Redesigning a minibinder against a YolD-like family protein

The target is a YolD-like family protein from Priestia.

Target sequence: MEQINFILIEALHTNKQVYLTYYKKGQCITEKGFIQFVDFLGNLFVFIDEVFELKNKMRLSELIDVHFT

Starting binder: SMSKSDVIEIVRKILSIAKEILEKADDENSEHAERFIEILEGLLDKLEESDEDEFSEEELKKLVKKVVKQFKSFLKKLEIEDPAVEEFLEEILN

The predicted pose of the binder on its target:
């Protein structure tokens, strides 16, 4: 059972801020923000960064780690 | 009206100014400028990789306001006052 999936669901329902670490173009990137949407079957989630409040559509397969601030 | 390419151009101009500031910065201001540049470069990457219809015109206008706000905060932290930069920012918002 993946702890990342449980944290994503809790973050989505509580709207609490998380640190999100994901893989992009050979780099690991960590950002603060909020989870707005999760679709496990579609391999998709939406992350809203705290600085610009910009929606980021990402694949769950790119996600390395997530934890509450 | 506001397009994604308009926002990219605005971000690139602000990034250019921030890089000039970094070139002349002392150690303390250098750290602030490097962090601000990293944030803007991240935003630029996201905009350049996004689909053409991913952001509405309204979302793009809000993004520009937030970019200008972040840049003004950066300038205030470094105690920089430049009338040409202030005029540029007023033109962007109006």
């Amino acid at each position: 059972m993946e702890q990342i999936n449980f944290i994503l669901i809790e973050a989505l329902h509580t709207n609490k801020q998380v640190y999100l670490t994901y893989y992009k173009k050979g780099q690991c990137i960590t950002e603060k923000g909020f989870i707005q949407f999760v679709d496990f079957l579609g391999n998709l989630f939406v992350f809203i960064d705290e600085v610009f409040e910009l929606k980021n559509k990402m694949r769950l397969s790119e996600l390395i780690d997530v934890h509450f601030t | 009206s506001m397009s994604k390419s308009d926002v990219i151009e605005i971000v690139r101009k602000i990034l250019s100014i921030a890089k000039e500031i970094l070139e002349k910065a002392d150690d303390e201001n250098s750290e602030h400028a490097e962090r601000f540049i990293e944030i803007l470069e991240g935003l630029l990457d996201k905009l350049e990789e996004s689909d053409e219809d991913e952001f509405s015109e309204e979302e793009l206008k809000k993004l520009v306001k937030k970019v200008v706000k972040q840049f003004k905060s950066f300038l205030k932290k470094l105690e920089i006052e430049d009338p040409a930069v202030e005029e540029f920012l007023e033109e962007i918002l109006n």

None of these binders has been made or tested, so every structure and every effect on binding is a computed prediction.

Step 1 makes two swaps in the binder's second helix, D45I and E49D, and scores far above the starting design. Asp45 has no steady partner, whereas Ile45 lies against target Lys24 and Gln27. At binder position 49, glutamate forms salt bridges with target Lys24 and Lys25, while the shorter aspartate keeps only Lys24 and sits near the like-charged target Glu62. Elsewhere, binder Lys46 trades target Leu54 and Asn56 for a salt bridge to target Asp49, and binder Asp51 and Glu54 pick up target Lys57 and Asn56. The added nonpolar packing may help, but neither swap can be credited alone. This design becomes the template, the running best on which further swaps are made.

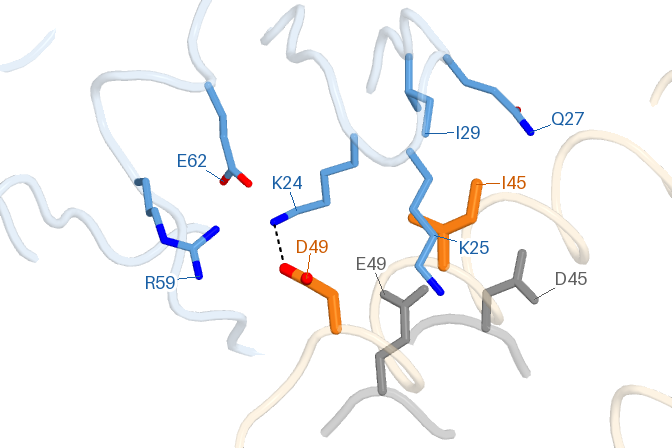
D45I and E49D near target Lys24, Lys25, Gln27 and Glu62, with old side chains gray, new ones orange and target residues blue. The close-ups each come from a single predicted structure, whose polar contacts are dashed; only those that persist from model to model count as bonds in the text.

Step 2 combines G42A with K66L and scores below the template. Ala42 only grazes target Ile29 and Glu31. In the third helix, Leu66 retains the lysine's contact with target Phe52 but loses its packing and salt bridge with target Glu53, a plausible cost. Neither swap is kept.

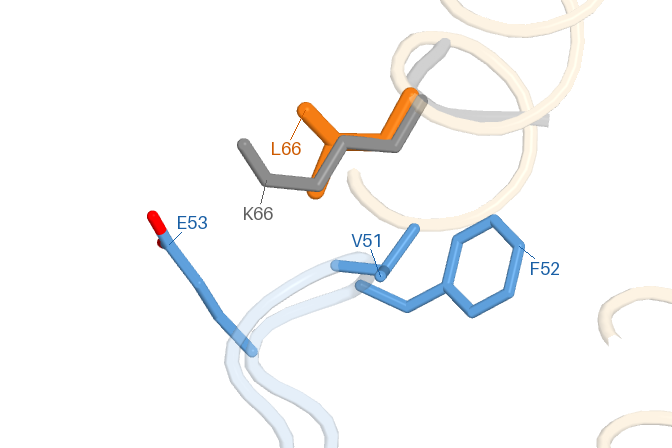
K66L beside target Val51, Phe52 and Glu53.

Step 3, K66N, also scores below the template. Asn66 touches target Phe52 and hydrogen bonds to its backbone, while binder Lys62 takes over the salt bridge to target Glu53. However, Glu54 in the binder's loop loses its hydrogen bonds to target Asn56 and the Lys57 backbone, which may outweigh the gains.

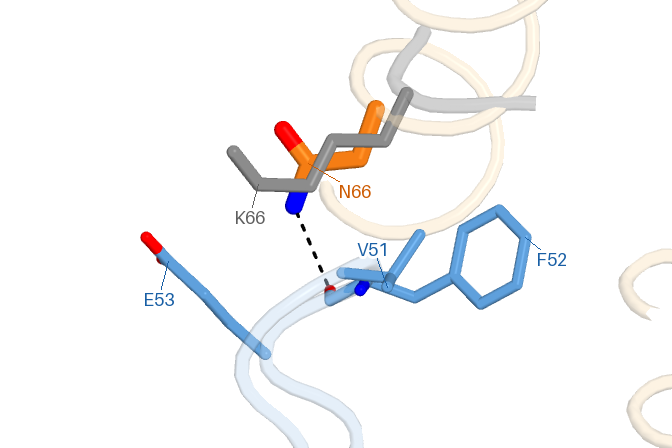
K66N with target Val51, Phe52 and Glu53.

Step 4 tries K66L alone, and it scores far below the template. Leucine keeps only target Phe52. Binder Lys62 again picks up target Glu53, but the binder's loop loses the Glu54 hydrogen bonds and Asp51's salt bridge to target Lys57. Since step 2 differs only by G42A and falls less, alanine at 42 appears to soften the damage.

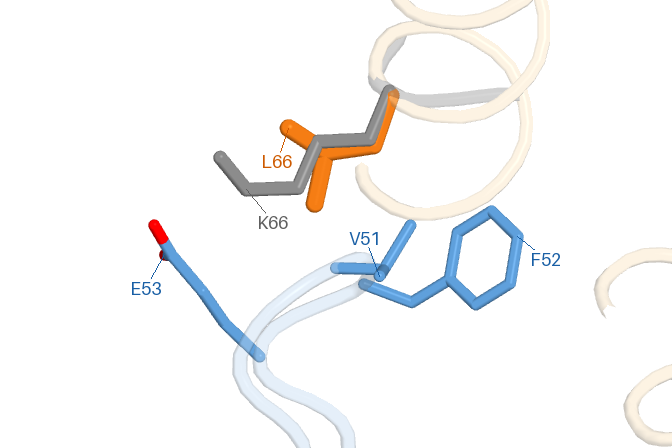
K66L facing target Val51, Phe52 and Glu53.

In step 5, E54Q scores below the template. Binder Glu54 rests against target Lys57 and hydrogen bonds to its backbone and to target Asn56, whereas glutamine merely brushes target Lys55 and Lys57. The two side chains are similar in size, so the negative charge probably helps hold this one near the target's lysines.

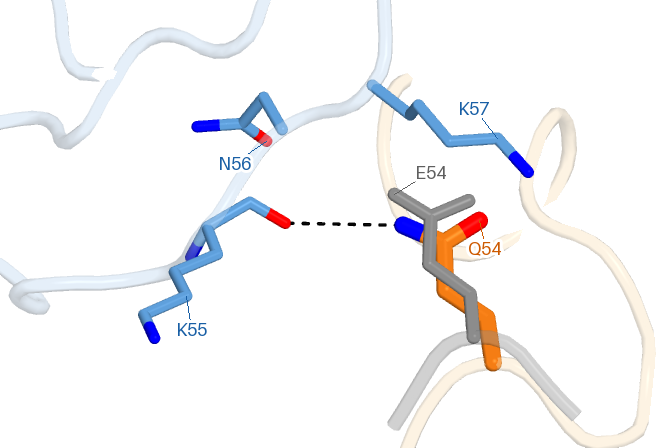
E54Q near target Lys55, Asn56 and Lys57.

Step 6 is E48M, which scores far below the template. Binder Glu48 forms a salt bridge with target Lys25, which the uncharged methionine hardly contacts. Binder Glu54 also lets go of target Asn56 and Lys57, so the drop may reflect both the missing charge pair and a disturbed loop.

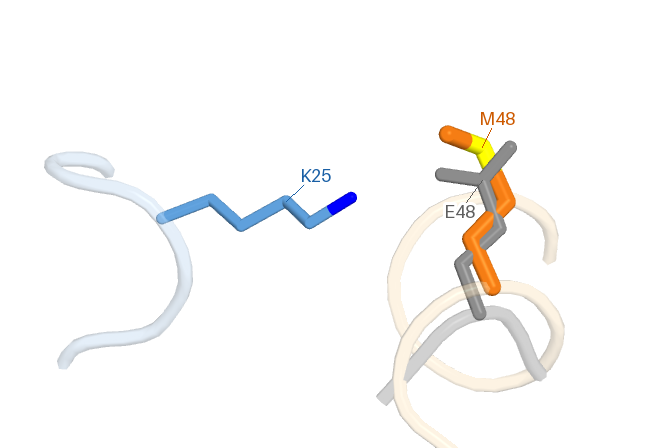
E48M next to target Lys25.

With L63Q, step 7 scores far below the template. Binder Leu63 sits against the ring of target Phe52. Glutamine instead hydrogen bonds to that residue's backbone and leans on target Leu54, while binder Glu54 loses its bond to target Asn56. A polar amide is costly to bury, and its hydrogen bond seems poor compensation for uncovering the ring.

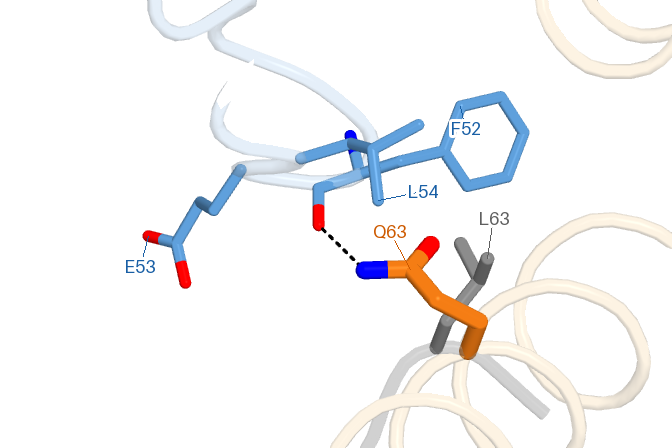
L63Q among target Phe52, Glu53 and Leu54.

Step 8 introduces G42L and scores above the template. Glycine has no side chain and scarcely reaches target Ile29, but leucine spans the gap to both Ile29 and Glu31. Binder Lys46 regains target Leu54 and Asn56, and binder Leu63 also reaches target Leu54, although binder Glu54 gives up its earlier hydrogen bonds. Filling the space over the target's strand is the likely benefit, and leucine also suits a helix better than glycine does. Leu42 joins the template.

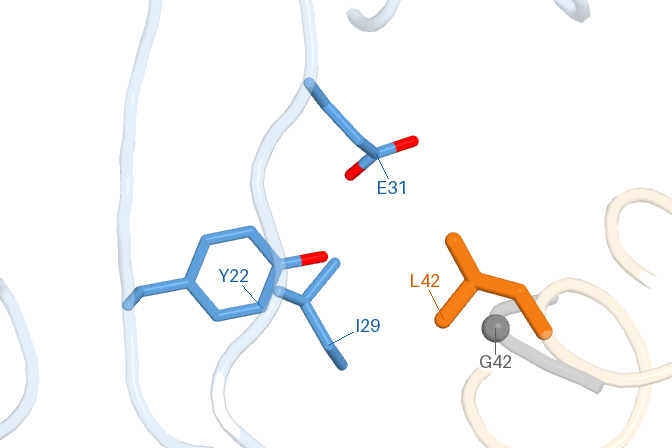
G42L with target Tyr22, Ile29 and Glu31.

Step 9 pairs L40N with K46E and scores far below the template. The complex cannot be modelled with confidence, so there are no new contacts to interpret. In the template, Leu40 only skims target Phe52, while Lys46 forms salt bridges with target Glu31 and Asp49 and a hydrogen bond with target Asn56. Repulsion between Glu46 and those acids is the obvious suspect, though Asn40 could also unsettle the helix.

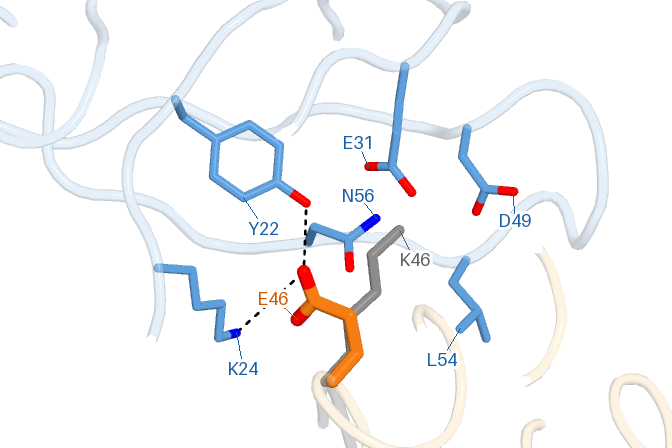
K46E amid target Tyr22, Lys24, Glu31, Asp49, Leu54 and Asn56.

Step 10, E59K with L63F, likewise scores far below the template. Reversing the charge at binder position 59 removes a salt bridge to target Lys55, and the bulkier Phe63 keeps target Leu54 but leaves Phe52. Either loss could matter, and the second echoes step 7.

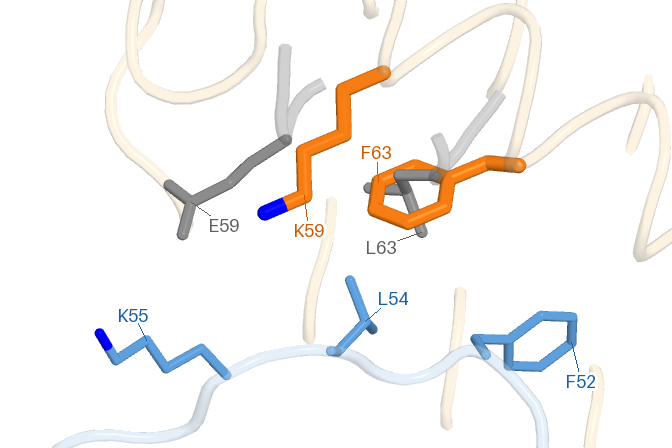
E59K and L63F near target Phe52, Leu54 and Lys55.

Step 11 repeats K66L, now with Leu42 present, and scores below the template. This time leucine contacts both target Phe52 and Glu53, and binder Lys62 supplies the salt bridge that Leu66 cannot. So little is lost that the contacts do not readily explain the result.

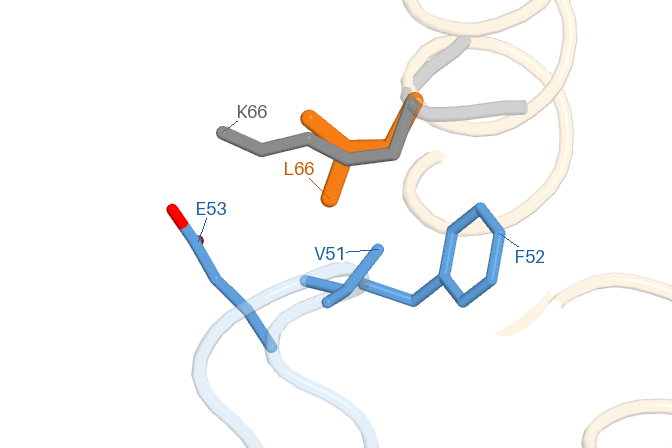
K66L alongside target Val51, Phe52 and Glu53.

Step 12 repeats K66N, also with Leu42 present, and scores above the template. As in step 3, Asn66 touches target Phe52 and hydrogen bonds to its backbone, leaving target Glu53 to binder Lys62. Now Lys62 also packs against Glu53, and binder Gln70 bonds to the backbone of target Val51. The Glu54 hydrogen bonds lost in step 3 are already absent from this template, so the swap may bring its gains without that cost. Only G42L separates the two backgrounds, which shows how one swap can reverse the predicted effect of another. Asn66 is carried forward.

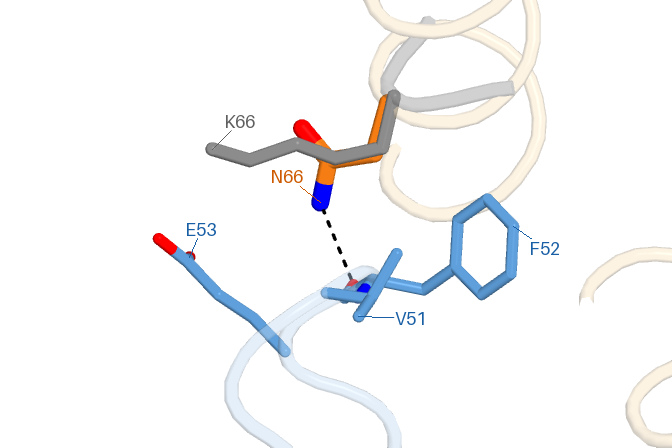
K66N beside target Val51, Phe52 and Glu53.

In step 13, S3T scores about level with the template. Neither serine nor threonine makes steady contact with the target from this spot near the binder's N terminus, and Ser3 stays.

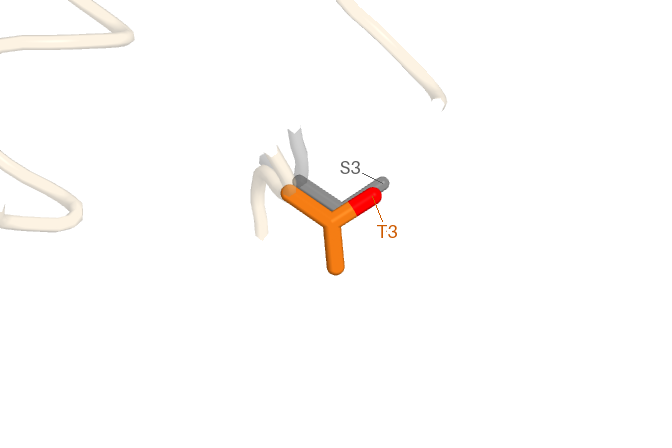
S3T, with no target residue near enough to draw.

Step 14 makes E59P and scores below the template. Proline removes the salt bridge to target Lys55, and binder Glu54 and Phe55 lose their contacts with that lysine too. Binder Lys46 also parts from target Asp49. Both replacements of Glu59 give up the same charge pair, which suggests it is useful, although proline's rigid backbone may add a cost of its own.

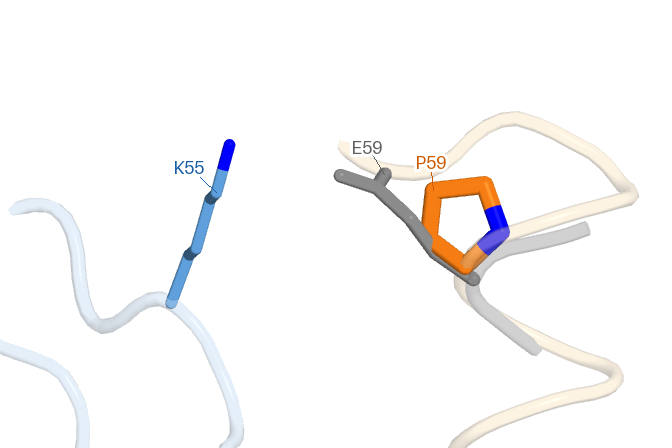
E59P next to target Lys55.

Step 15 changes two loop residues, E54D and F55W, and scores below the template. Asp54 forms a salt bridge with target Lys57 but lacks Glu54's backbone hydrogen bond to target Lys55. Trp55 covers target Leu54 and Lys55 as phenylalanine does, and adds a bond to the Lys55 backbone. These look like fair trades. The broken salt bridge between binder Lys46 and target Asp49 may contribute, but neither swap can be singled out.

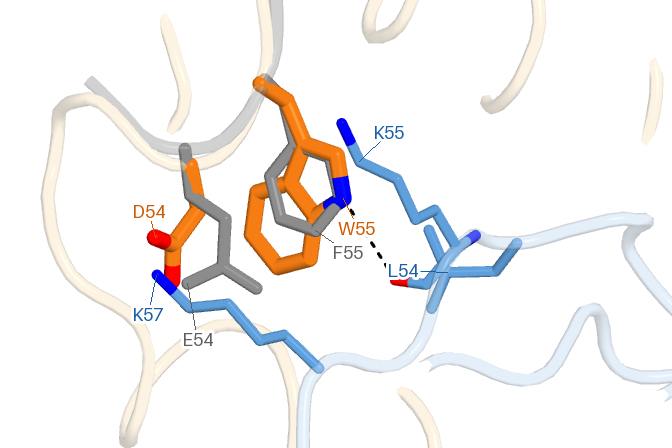
E54D and F55W with target Leu54, Lys55 and Lys57.

Step 16, V67I, scores roughly even with the template. Both side chains rest on target Phe52, and the extra carbon finds no new partner, while binder Lys62 loses its packing against target Glu53. Val67 remains.

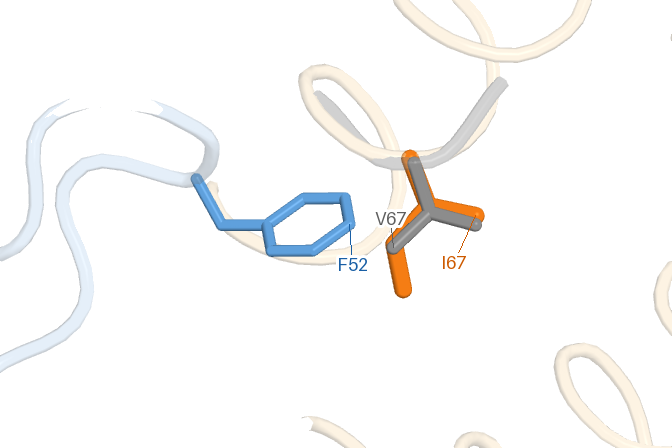
V67I beside target Phe52.

Step 17 combines E54A with L63Y and scores about the same as the template. Ala54 loses target Lys57 but keeps the hydrogen bond to target Lys55, which needs only the binder's backbone. Tyr63 leaves target Phe52, lies against target Glu53 and Leu54, and bonds to the Lys55 backbone. Binder Leu43 gains target Leu54, while binder Lys62 loses target Glu53 and binder Gln70 loses its hydrogen bond. Gains and losses may cancel, and neither swap is kept.

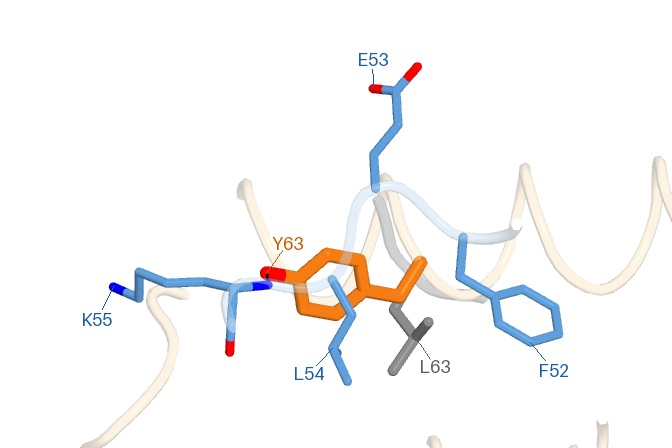
L63Y among target Phe52, Glu53, Leu54 and Lys55.

The best design overall is the one from step 12, carrying G42L, D45I, E49D and K66N. It scores far above the start, and its interface is predicted with confidence.

Final binder: SMSKSDVIEIVRKILSIAKEILEKADDENSEHAERFIEILELLLIKLEDSDEDEFSEEELKKLVKNVVKQFKSFLKKLEIEDPAVEEFLEEILN

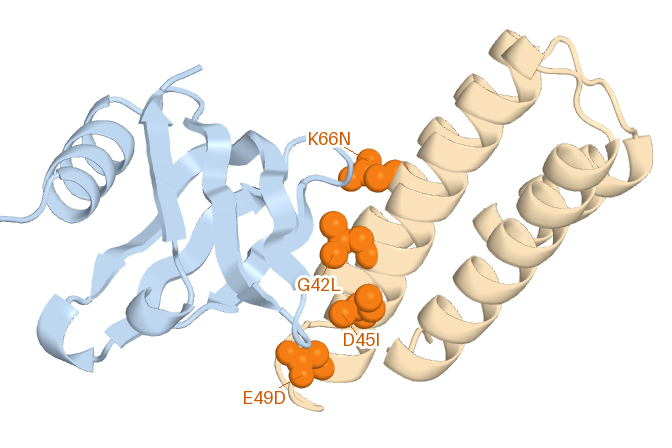
The whole final complex, with the target pale blue, the binder pale orange and the side chains that differ from the start as orange spheres.

The predictions favor a binder that surrounds the target's Phe52 with aliphatic side chains, here Ile39, Leu43, Leu63 and Val67, with isoleucine equally acceptable at 67. Binder Phe55 and Leu63 also cover target Leu54. Leucine is the safest choice at 63: glutamine does badly, and the aromatics, tried only with other swaps, bring no gain. Along the second helix, the predictions favor leucine at 42 to reach target Ile29 and Glu31, and the combination of Ile45 and Asp49 beside target Lys24.

Around that nonpolar center, they favor complementary charges: binder Lys46 against target Glu31 and Asp49, binder Lys62 against target Glu53, and acids at binder positions 48, 49, 51 and 59 toward the target's lysines. Glutamate is preferred to glutamine at binder position 54, at least with glycine at 42. Binder Asn66 and Gln70 offer amides to the backbone of the target's Phe52 and Val51, though asparagine helps only with Leu42 present. The changes to avoid, by these predictions, are leucine at 66, removing the acid at 48 or 59, and probably placing an acid at 46.